User: My target is cytochrome c from Neisseriaceae, and my binder is an antibody Fv. What site does it address?

Target: MDTIRLLPALVAGLLYTAASAADTPQAANGQKIYESNCAACHGKKGEGRGAAFPPLFRSDYIMNKPHVLLHSMVKGINGPIKVNGKSYNGFMPATAISDADAAAVAAYIMTAFGNGGGTVTEKDVRQAKNKKP

Starting Fv: VH: EVQLVQSGAEVKKPGSSVKVSCKASGYTFDSSGFSWVRQAPGQGLEWMGEIFPLMGKAYYAQKFQGRVTITADESTSTAYMELSSLRSEDTAVYYCARWVYTPNKNVPYWGQGTLVTVSS VL: NFMLTQPHSVSESPGKTVTISCTRSSGNIGGSNVQWYQQRPGSAPTTVIYRGNKRPSGVPDRFSGSIDSSSNSASLTISGLKTEDEADYYCQSSDNTTFASVFGGGTKLTVL

Predicted structure:
């Protein structure tokens, strides 16, 4: 490592201080979790796939509604929904990932795919798991 | 620490174009979108458009459609806004904003603003 | 699309509480996220409320946000008002269909 990398020392300091608001492990993995668990169906860019898999990019189904996204992930979807004016009548199974990973991937989907952003926490995930449809 | 750093102030003649840059530095979430908002002197905030670098797609307010081009370079975490056919009423401070994702800071952050003055 | 209407100005004394309204013209205010931004003279805006009622880290808890579905409005409430709170305040939301971002006209808060 080039020690001029003490600019990385700011980054390394963030990595070494678990209490720092800017450096939690959850923030680092949302994209990877998406690519491993979601992209095969919804596309790497959230573009969707055919008539079976709706887009997650700029989706009016989840726009500004992280609770709907979380519920869909943890409970799945069975039955018709409309996304961006197109009907989808497929089955989406519940996603079997940890609360931390669900929060990270949900935050990634809300921000990177233009759905209004916002913080998603493990508490939000647990509330979605416990909530009636 | 996350910062959005914009290019410096510009003075332009009517009919010309301006291109303002916005670089996210410190800690970046390289897939989040950049928004552009302007503020004319003594006026409120006006949304111009946004780009999502992952999709490579930009979206514009109807008022600016045809005059504004928003682009991004994901590798440098930099967005650009180019406004063409400048008029005196385009004199404003131009802001970029971006969602900065961390568990405690996934909210829009604002750049410092770029004053563009359009005068003859 | 819709408009967000704010009062042009409000004023109140230090230590008191002020509430700034943001009324949505069409569609449900509760169906989309509402952000509130503070802009001091000569400075860029900063976020004081996101998702209707959440505070970013570092924003004092005397700032709060709420949504009232019956009047189709959002509110920013600042209790224990301090002279440093004197600023312009903007609400912002987005259209869930077109995704266009909409700002309120802004409210000048004067602390007397």
């Amino acid at each position: 490592m080039d020690t001029i990398r003490l600019l990385p020392a700011l980054v390394a300091g963030l990595l070494y201080t678990a209490a720092s608001a800017a450096d939690t492990p959850q923030a680092a993995n949302g994209q990877k979790i998406y690519e491993s668990n979601c992209a095969a169906c919804h596309g790497k860019k959230g573009e969707g796939r055919g008539a079976a898999f709706p887009p997650l990019f700029r989706s009016d189904y989840i726009m500004n509604k992280p609770h709907v996204l979380l519920h869909s992930m943890v409970k799945g979807i069975n039955g018709p929904i409309k996304v961006n004016g197109k009907s989808y009548n497929g089955f989406m199974p519940a996603t079997a990932i940890s609360d931390a990973d669900a929060a990270a991937v949900a935050a990634y989907i809300m921000t990177a795919f233009g759905n209004g952003g916002g913080t998603v926490t493990e508490k939000d995930v647990r509330q979605a798991k416990n909530k009636k449809p | 620490e996350v910062q959005l750093v914009q290019s410096g102030a510009e003075v332009k003649k009517p009919g010309s174009s301006v291109k303002v840059s916005c670089k996210a530095s410190g800690y970046t979430f390289d897939s989040s979108g950049f928004s552009w908002v302007r503020q004319a002197p003594g006026q409120g905030l006006e949304w111009m458009g946004e780009i999502f670098p992952l999709m490579g797609k930009a979206y514009y307010a109807q008022k600016f459609q045809g005059r504004v081009t928003i682009t991004a370079d994901e590798s440098t975490s930099t967005a650009y806004m180019e406004l063409s056919s400048l008029r005196s009423e385009d004199t404003a401070v131009y802001y970029c904003a971006r969602w900065v994702y961390t568990p405690n800071k996934n909210v829009p952050y604002w750049g410092q603003g770029t004053l563009v003055t359009v005068s003859s | 699309n819709f408009m967000l209407t704010q009062p042009h100005s409000v004023s109140e004394s230090p230590g008191k509480t002020v509430t700034i309204s943001c009324t949505r013209s069409s569609g449900n205010i509760g169906g989309s996220n509402v952000q509130w931004y503070q802009q001091r003279p000569g400075s860029a805006p900063t976020t004081v409320i996101y998702r209707g009622n959440k505070r970013p880290s570092g924003v004092p808890d005397r700032f709060s946000g709420s949504i009232d579905s019956s009047s189709n409005s959002a509110s920013l409430t600042i209790s224990g008002l301090k002279t440093e709170d004197e600023a312009d305040y903007y609400c912002q939301s987005s259209d869930n269909t077109t995704f266009a971002s909409v700002f309120g006209g802004g409210t000048k808060l004067t602390v007397l």

Expert: The site spans helices and loops, including target Phe57 to Asn64 and Ala107 to Thr119. Numbering runs sequentially along each chain. Every structure and binding effect here is computed rather than measured.

User: What does heavy-chain p.Tyr59Gln do?

Expert: It comes out behind the start in the prediction. The tyrosine rests against target Phe57 and Arg58, while the glutamine variant has no reliable pose, suggesting that the ring supplies useful packing.

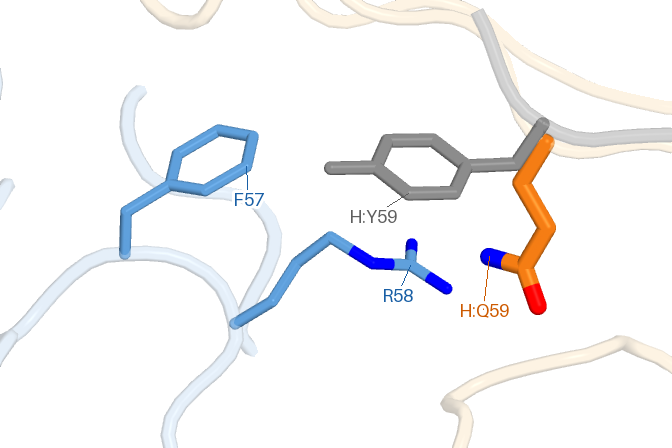
Heavy-chain p.Tyr59Gln is laid onto the earlier pose, with the old side chain gray, the new one orange, and target Phe57 and Arg58 blue. Here and below, any dashes link polar atoms that lie close in one sampled model; the text goes by what most predictions agree on, which may be fewer bonds.

User: And heavy-chain p.Asn106Leu + light-chain p.Arg51Ser?

Expert: This step is expected to enhance affinity and becomes the current lead. Leucine gives up asparagine's hydrogen bond to the target Gly118 backbone and lies against target Thr111, Gly117 and Gly118. Serine keeps arginine's bond to the target Thr119 backbone. The pose shifts, and although nonpolar packing may help, neither mutation can take sole credit.

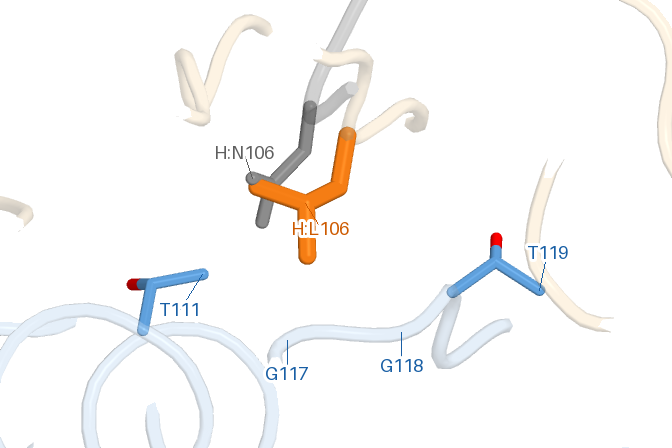
Heavy-chain p.Asn106Leu appears in the new pose beside target Thr111, Gly117, Gly118 and Thr119.

User: What about heavy-chain p.Met55Trp?

Expert: The prediction puts it far behind the current lead. Methionine fits against target Lys45 and Phe57, whereas the tryptophan variant cannot be placed confidently. A rigid double ring is probably too bulky there.

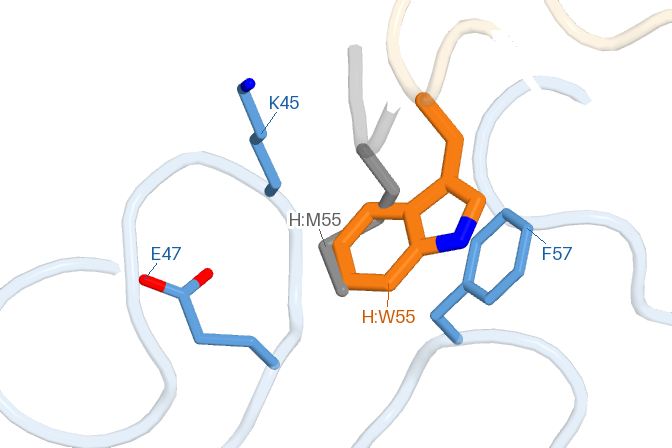
Heavy-chain p.Met55Trp is shown with target Lys45, Glu47 and Phe57.

User: How does heavy-chain p.Ser32Leu + light-chain p.Asn96Arg fare?

Expert: It is expected to reduce affinity sharply. The serine touches target Thr111, and the asparagine packs against target Met63 and hydrogen-bonds to Asn64. With both enlarged, no dependable pose emerges; either could crowd the interface.

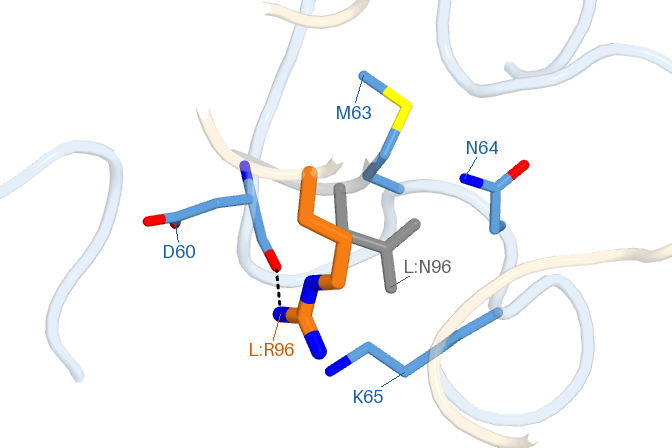
Light-chain p.Asn96Arg is shown with target Asp60, Met63, Asn64 and Lys65.

User: What happens with heavy-chain p.Thr102Leu + p.Pro103Gly?

Expert: The pair comes out ahead in the prediction and is carried forward. Neither new residue touches the target steadily, and proline's contact with target Ala27 disappears. In the shifted pose, however, heavy-chain Phe29 meets target Tyr108 and Ala112, and heavy-chain Tyr101 bonds to the target Ala27 backbone, while heavy-chain Ser31 loses backbone hydrogen bonds. Glycine's flexibility may let the loop resettle, though its effect is not isolated.

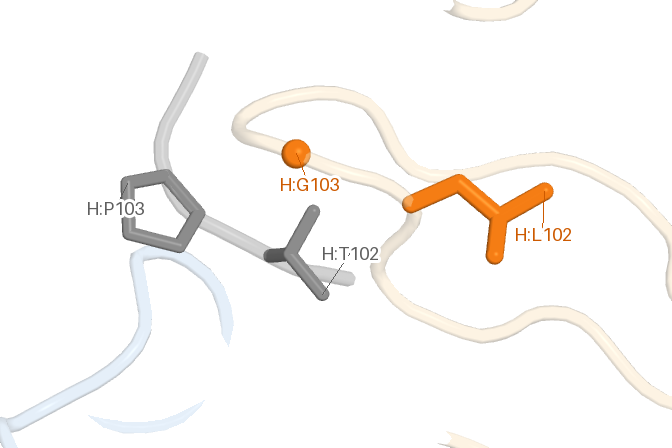
Heavy-chain p.Thr102Leu + p.Pro103Gly is shown with the old binder laid onto the new pose.

User: And light-chain p.Ser51Arg?

Expert: Restoring arginine comes out far behind in the prediction, so serine stays. Serine only grazes target Gly118 and Thr119, and the arginine variant has no trustworthy pose. Since arginine fits in the starting design, the rearranged interface may no longer have room for it.

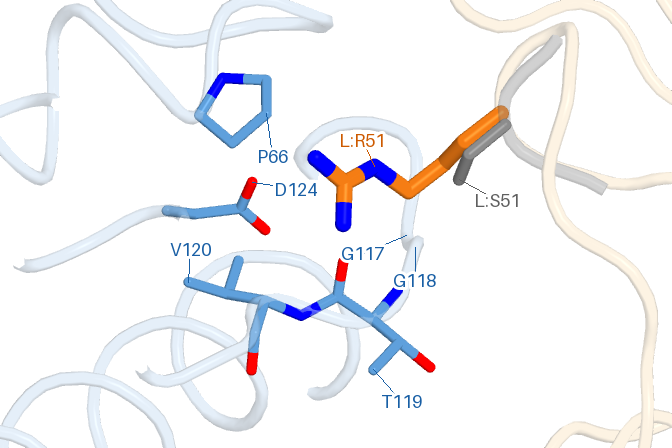
Light-chain p.Ser51Arg is laid onto the earlier pose near target Gly118, Thr119 and Asp124.

User: What does heavy-chain p.Ser31Phe do?

Expert: Predicted affinity is essentially unchanged, and the current lead stays. Serine's contact with target Tyr108 gives way to phenylalanine's with target Gln31, and heavy-chain Tyr101 loses its bond to target Ala27 as the pose moves. Gains and losses plausibly cancel.

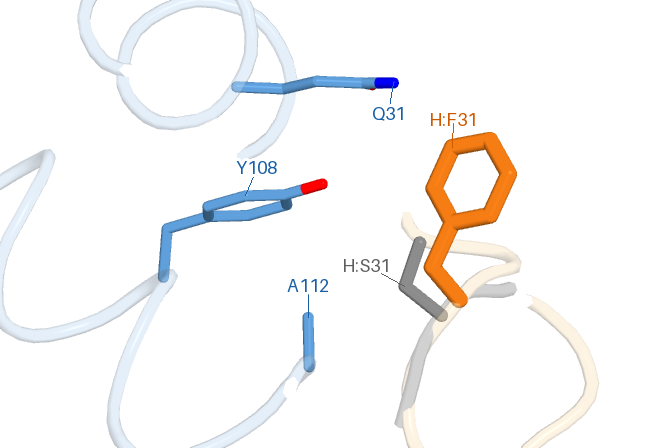
Heavy-chain p.Ser31Phe is shown with target Gln31, Tyr108 and Ala112.

User: How about heavy-chain p.Phe52Met + p.Tyr101Phe?

Expert: A large reduction in affinity is expected. Methionine still reaches target Phe57 and Gly114, but the new phenylalanine loses tyrosine's packing along target Pro25 to Ala27 and its bonds to the backbone there. Heavy-chain Phe29 also loses its packing. The missing hydroxyl is a reasonable suspect, although both mutations may contribute.

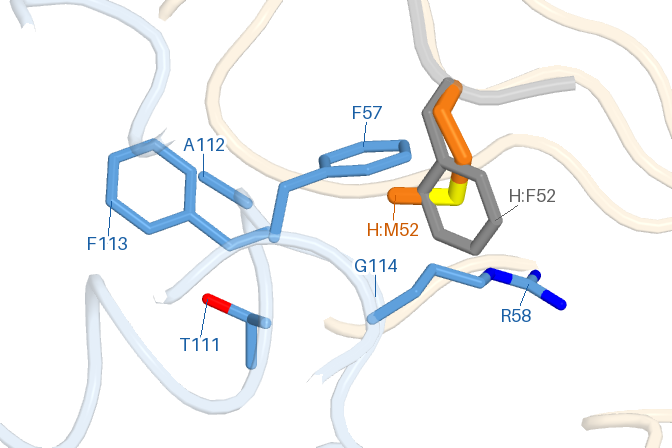
Heavy-chain p.Phe52Met is shown with target Phe57, Arg58 and Gly114.

User: And heavy-chain p.Asn104Gln + light-chain p.Asn96Ser?

Expert: This step lands far behind in the prediction, with no reliable pose. Heavy-chain Asn104 merely brushes target Gln26, whereas light-chain Asn96 hydrogen-bonds to target Asn64. Serine may be too short to keep that bond, but the effects cannot be separated.

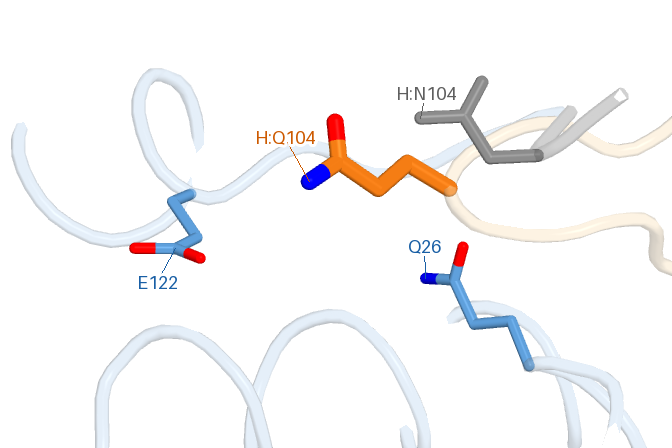
Heavy-chain p.Asn104Gln is laid onto the earlier pose near target Gln26 and Glu122.

User: What comes of heavy-chain p.Trp99His + p.Leu106Tyr?

Expert: It is expected to reduce affinity. Tryptophan covers target Thr111, Gly117 and Gly118, while histidine makes no lasting contact. Leucine meets target Ala107 and Thr111 and bonds through its backbone to target Thr119, which tyrosine only skims. Glycines leave the backbone exposed, which probably suits a broad ring with a compact nonpolar neighbour.

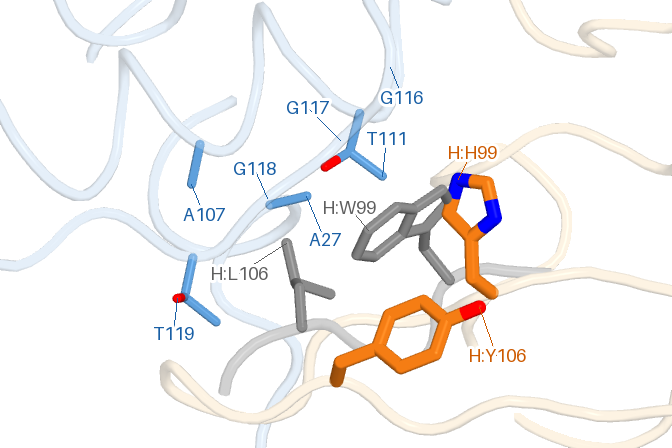
Heavy-chain p.Trp99His + p.Leu106Tyr is shown with target Ala107, Thr111 and Gly116 to Thr119.

User: What about heavy-chain p.Ser31Val + light-chain p.Thr98Gln?

Expert: In the prediction it falls far behind, and its placement is uncertain. The serine touches target Tyr108, and the threonine's backbone bonds to target Arg58. Glutamine could in principle keep a backbone bond, so the contacts leave this loss unexplained.

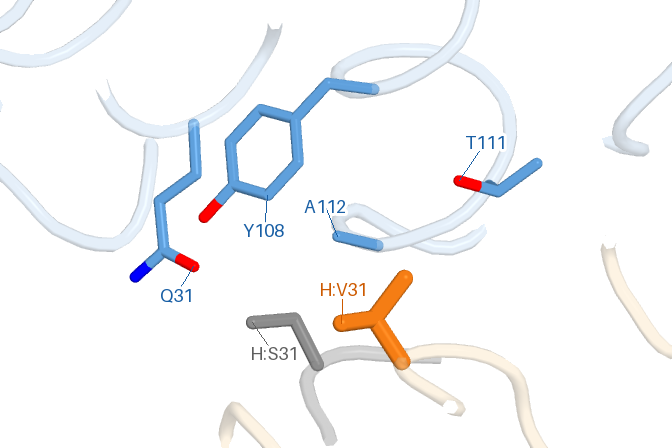
Heavy-chain p.Ser31Val is shown with target Gln31, Tyr108, Thr111 and Ala112.

User: And heavy-chain p.Phe52Trp + p.Tyr101His?

Expert: These mutations are expected to reduce affinity greatly, and no convincing pose emerges. Tryptophan may overfill phenylalanine's place against target Phe57 and Gly114, or histidine may fall short of the target Gln26 and Ala27 backbone that tyrosine bonds to.

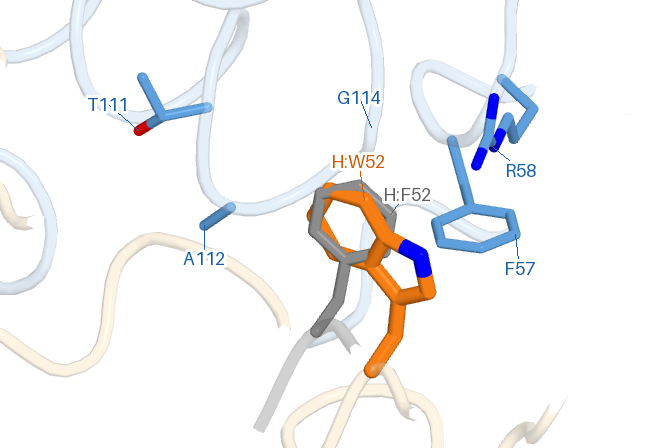
Heavy-chain p.Phe52Trp is shown with target Phe57, Arg58 and Gly114.

User: How does heavy-chain p.Ser31Phe + light-chain p.Asn96Arg compare?

Expert: It comes out far behind in the prediction, without a dependable pose. The phenylalanine alone is about neutral, which points to the arginine. That long, charged side chain probably cannot reproduce asparagine's hydrogen bond to target Asn64.

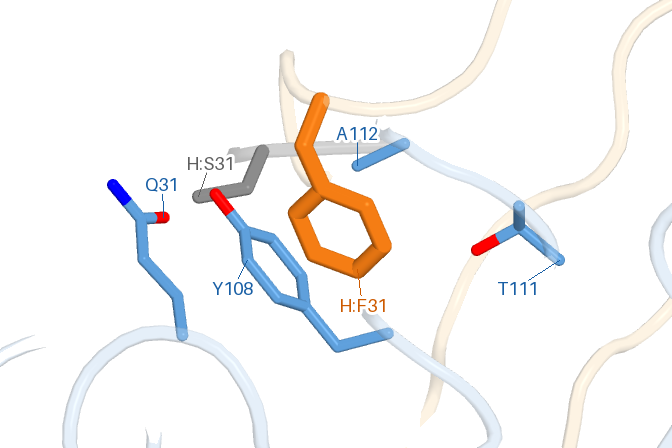
Heavy-chain p.Ser31Phe is shown with target Gln31, Tyr108, Thr111 and Ala112.

User: What does heavy-chain p.Lys105Glu do?

Expert: It is expected to enhance affinity greatly and becomes the current lead. Both lysine and glutamate hardly reach target Thr119, so direct contact does not explain the gain. As the pose shifts, heavy-chain Leu106 meets target Gly118, light-chain Lys54 bonds to the target Thr119 backbone, and light-chain Asn96 rests against target Met63. The charge reversal may help indirectly by repositioning the loop.

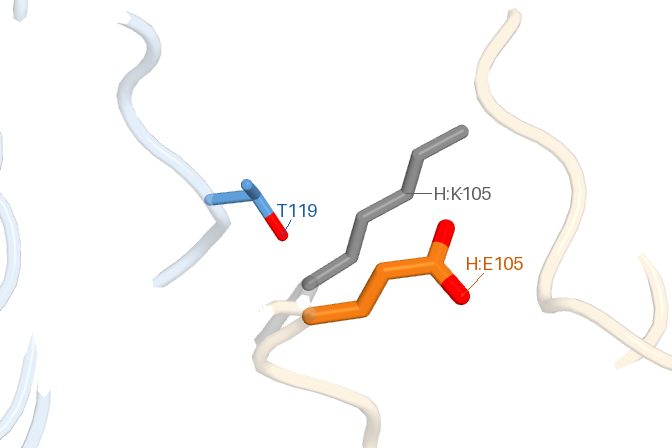
Heavy-chain p.Lys105Glu is shown with target Thr119.

User: And heavy-chain p.Leu106Gln + light-chain p.Phe99Arg?

Expert: The prediction places this pair far behind. Glutamine keeps leucine's contacts and adds a hydrogen bond to target Thr111. Arginine loses phenylalanine's packing against target Ser59 and Asp60 and brings a positive charge close to target Arg58. Repulsion is a likely cause, though burying a polar glutamine could also cost something.

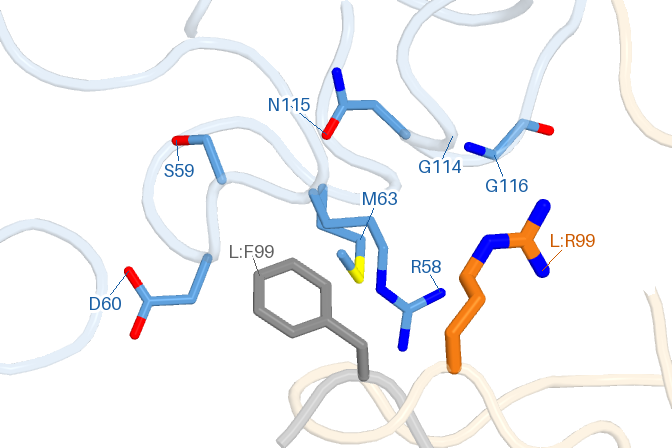
Light-chain p.Phe99Arg is shown with target Arg58, Ser59, Asp60 and Met63.

User: Which design is best overall?

Expert: The one carrying heavy-chain p.Thr102Leu + p.Pro103Gly + p.Lys105Glu + p.Asn106Leu and light-chain p.Arg51Ser. It comes out far ahead of the start in the prediction, with a confidently modelled interface.

Its sequence: VH: EVQLVQSGAEVKKPGSSVKVSCKASGYTFDSSGFSWVRQAPGQGLEWMGEIFPLMGKAYYAQKFQGRVTITADESTSTAYMELSSLRSEDTAVYYCARWVYLGNELVPYWGQGTLVTVSS VL: NFMLTQPHSVSESPGKTVTISCTRSSGNIGGSNVQWYQQRPGSAPTTVIYSGNKRPSGVPDRFSGSIDSSSNSASLTISGLKTEDEADYYCQSSDNTTFASVFGGGTKLTVL

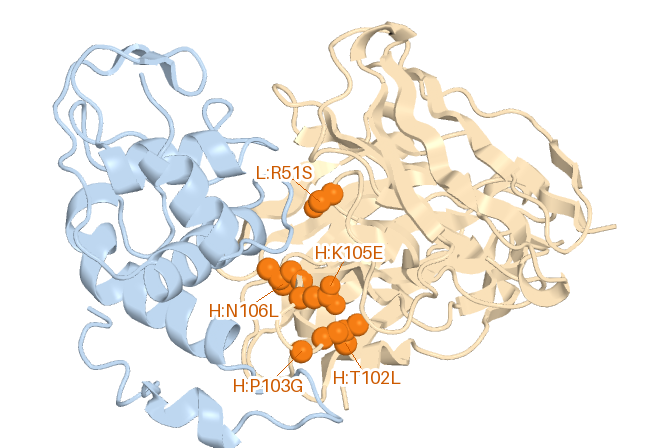
The whole complex shows the target in pale blue and the binder in pale orange, with side chains that differ from the start as orange spheres.

User: What does this target want from a binder?

Expert: Around target Phe57 and Arg58, the predictions favor aromatic rings at heavy-chain 52 and 59 and light-chain 99, plus a flexible methionine at heavy-chain 55. Heavy-chain Glu50 adds a salt bridge to target Arg58. Target Asn64 takes hydrogen bonds from small polar side chains: light-chain Asn33, Ser94 and Asn96.

Target Thr111 and the nearby glycines suit the nonpolar surfaces of heavy-chain Trp99 and Leu106, while target Gln26 and Ala27 suit heavy-chain Tyr101. At the margins, the predictions favor serine at light-chain 51, glutamate at heavy-chain 105, and the heavy-chain Leu102 and Gly103 pair, despite little direct contact.

They disfavor tryptophan at heavy-chain 55, glutamine at heavy-chain 59, and arginine at light-chain 51, 96 and probably 99. Preferences drawn only from paired mutations remain tentative.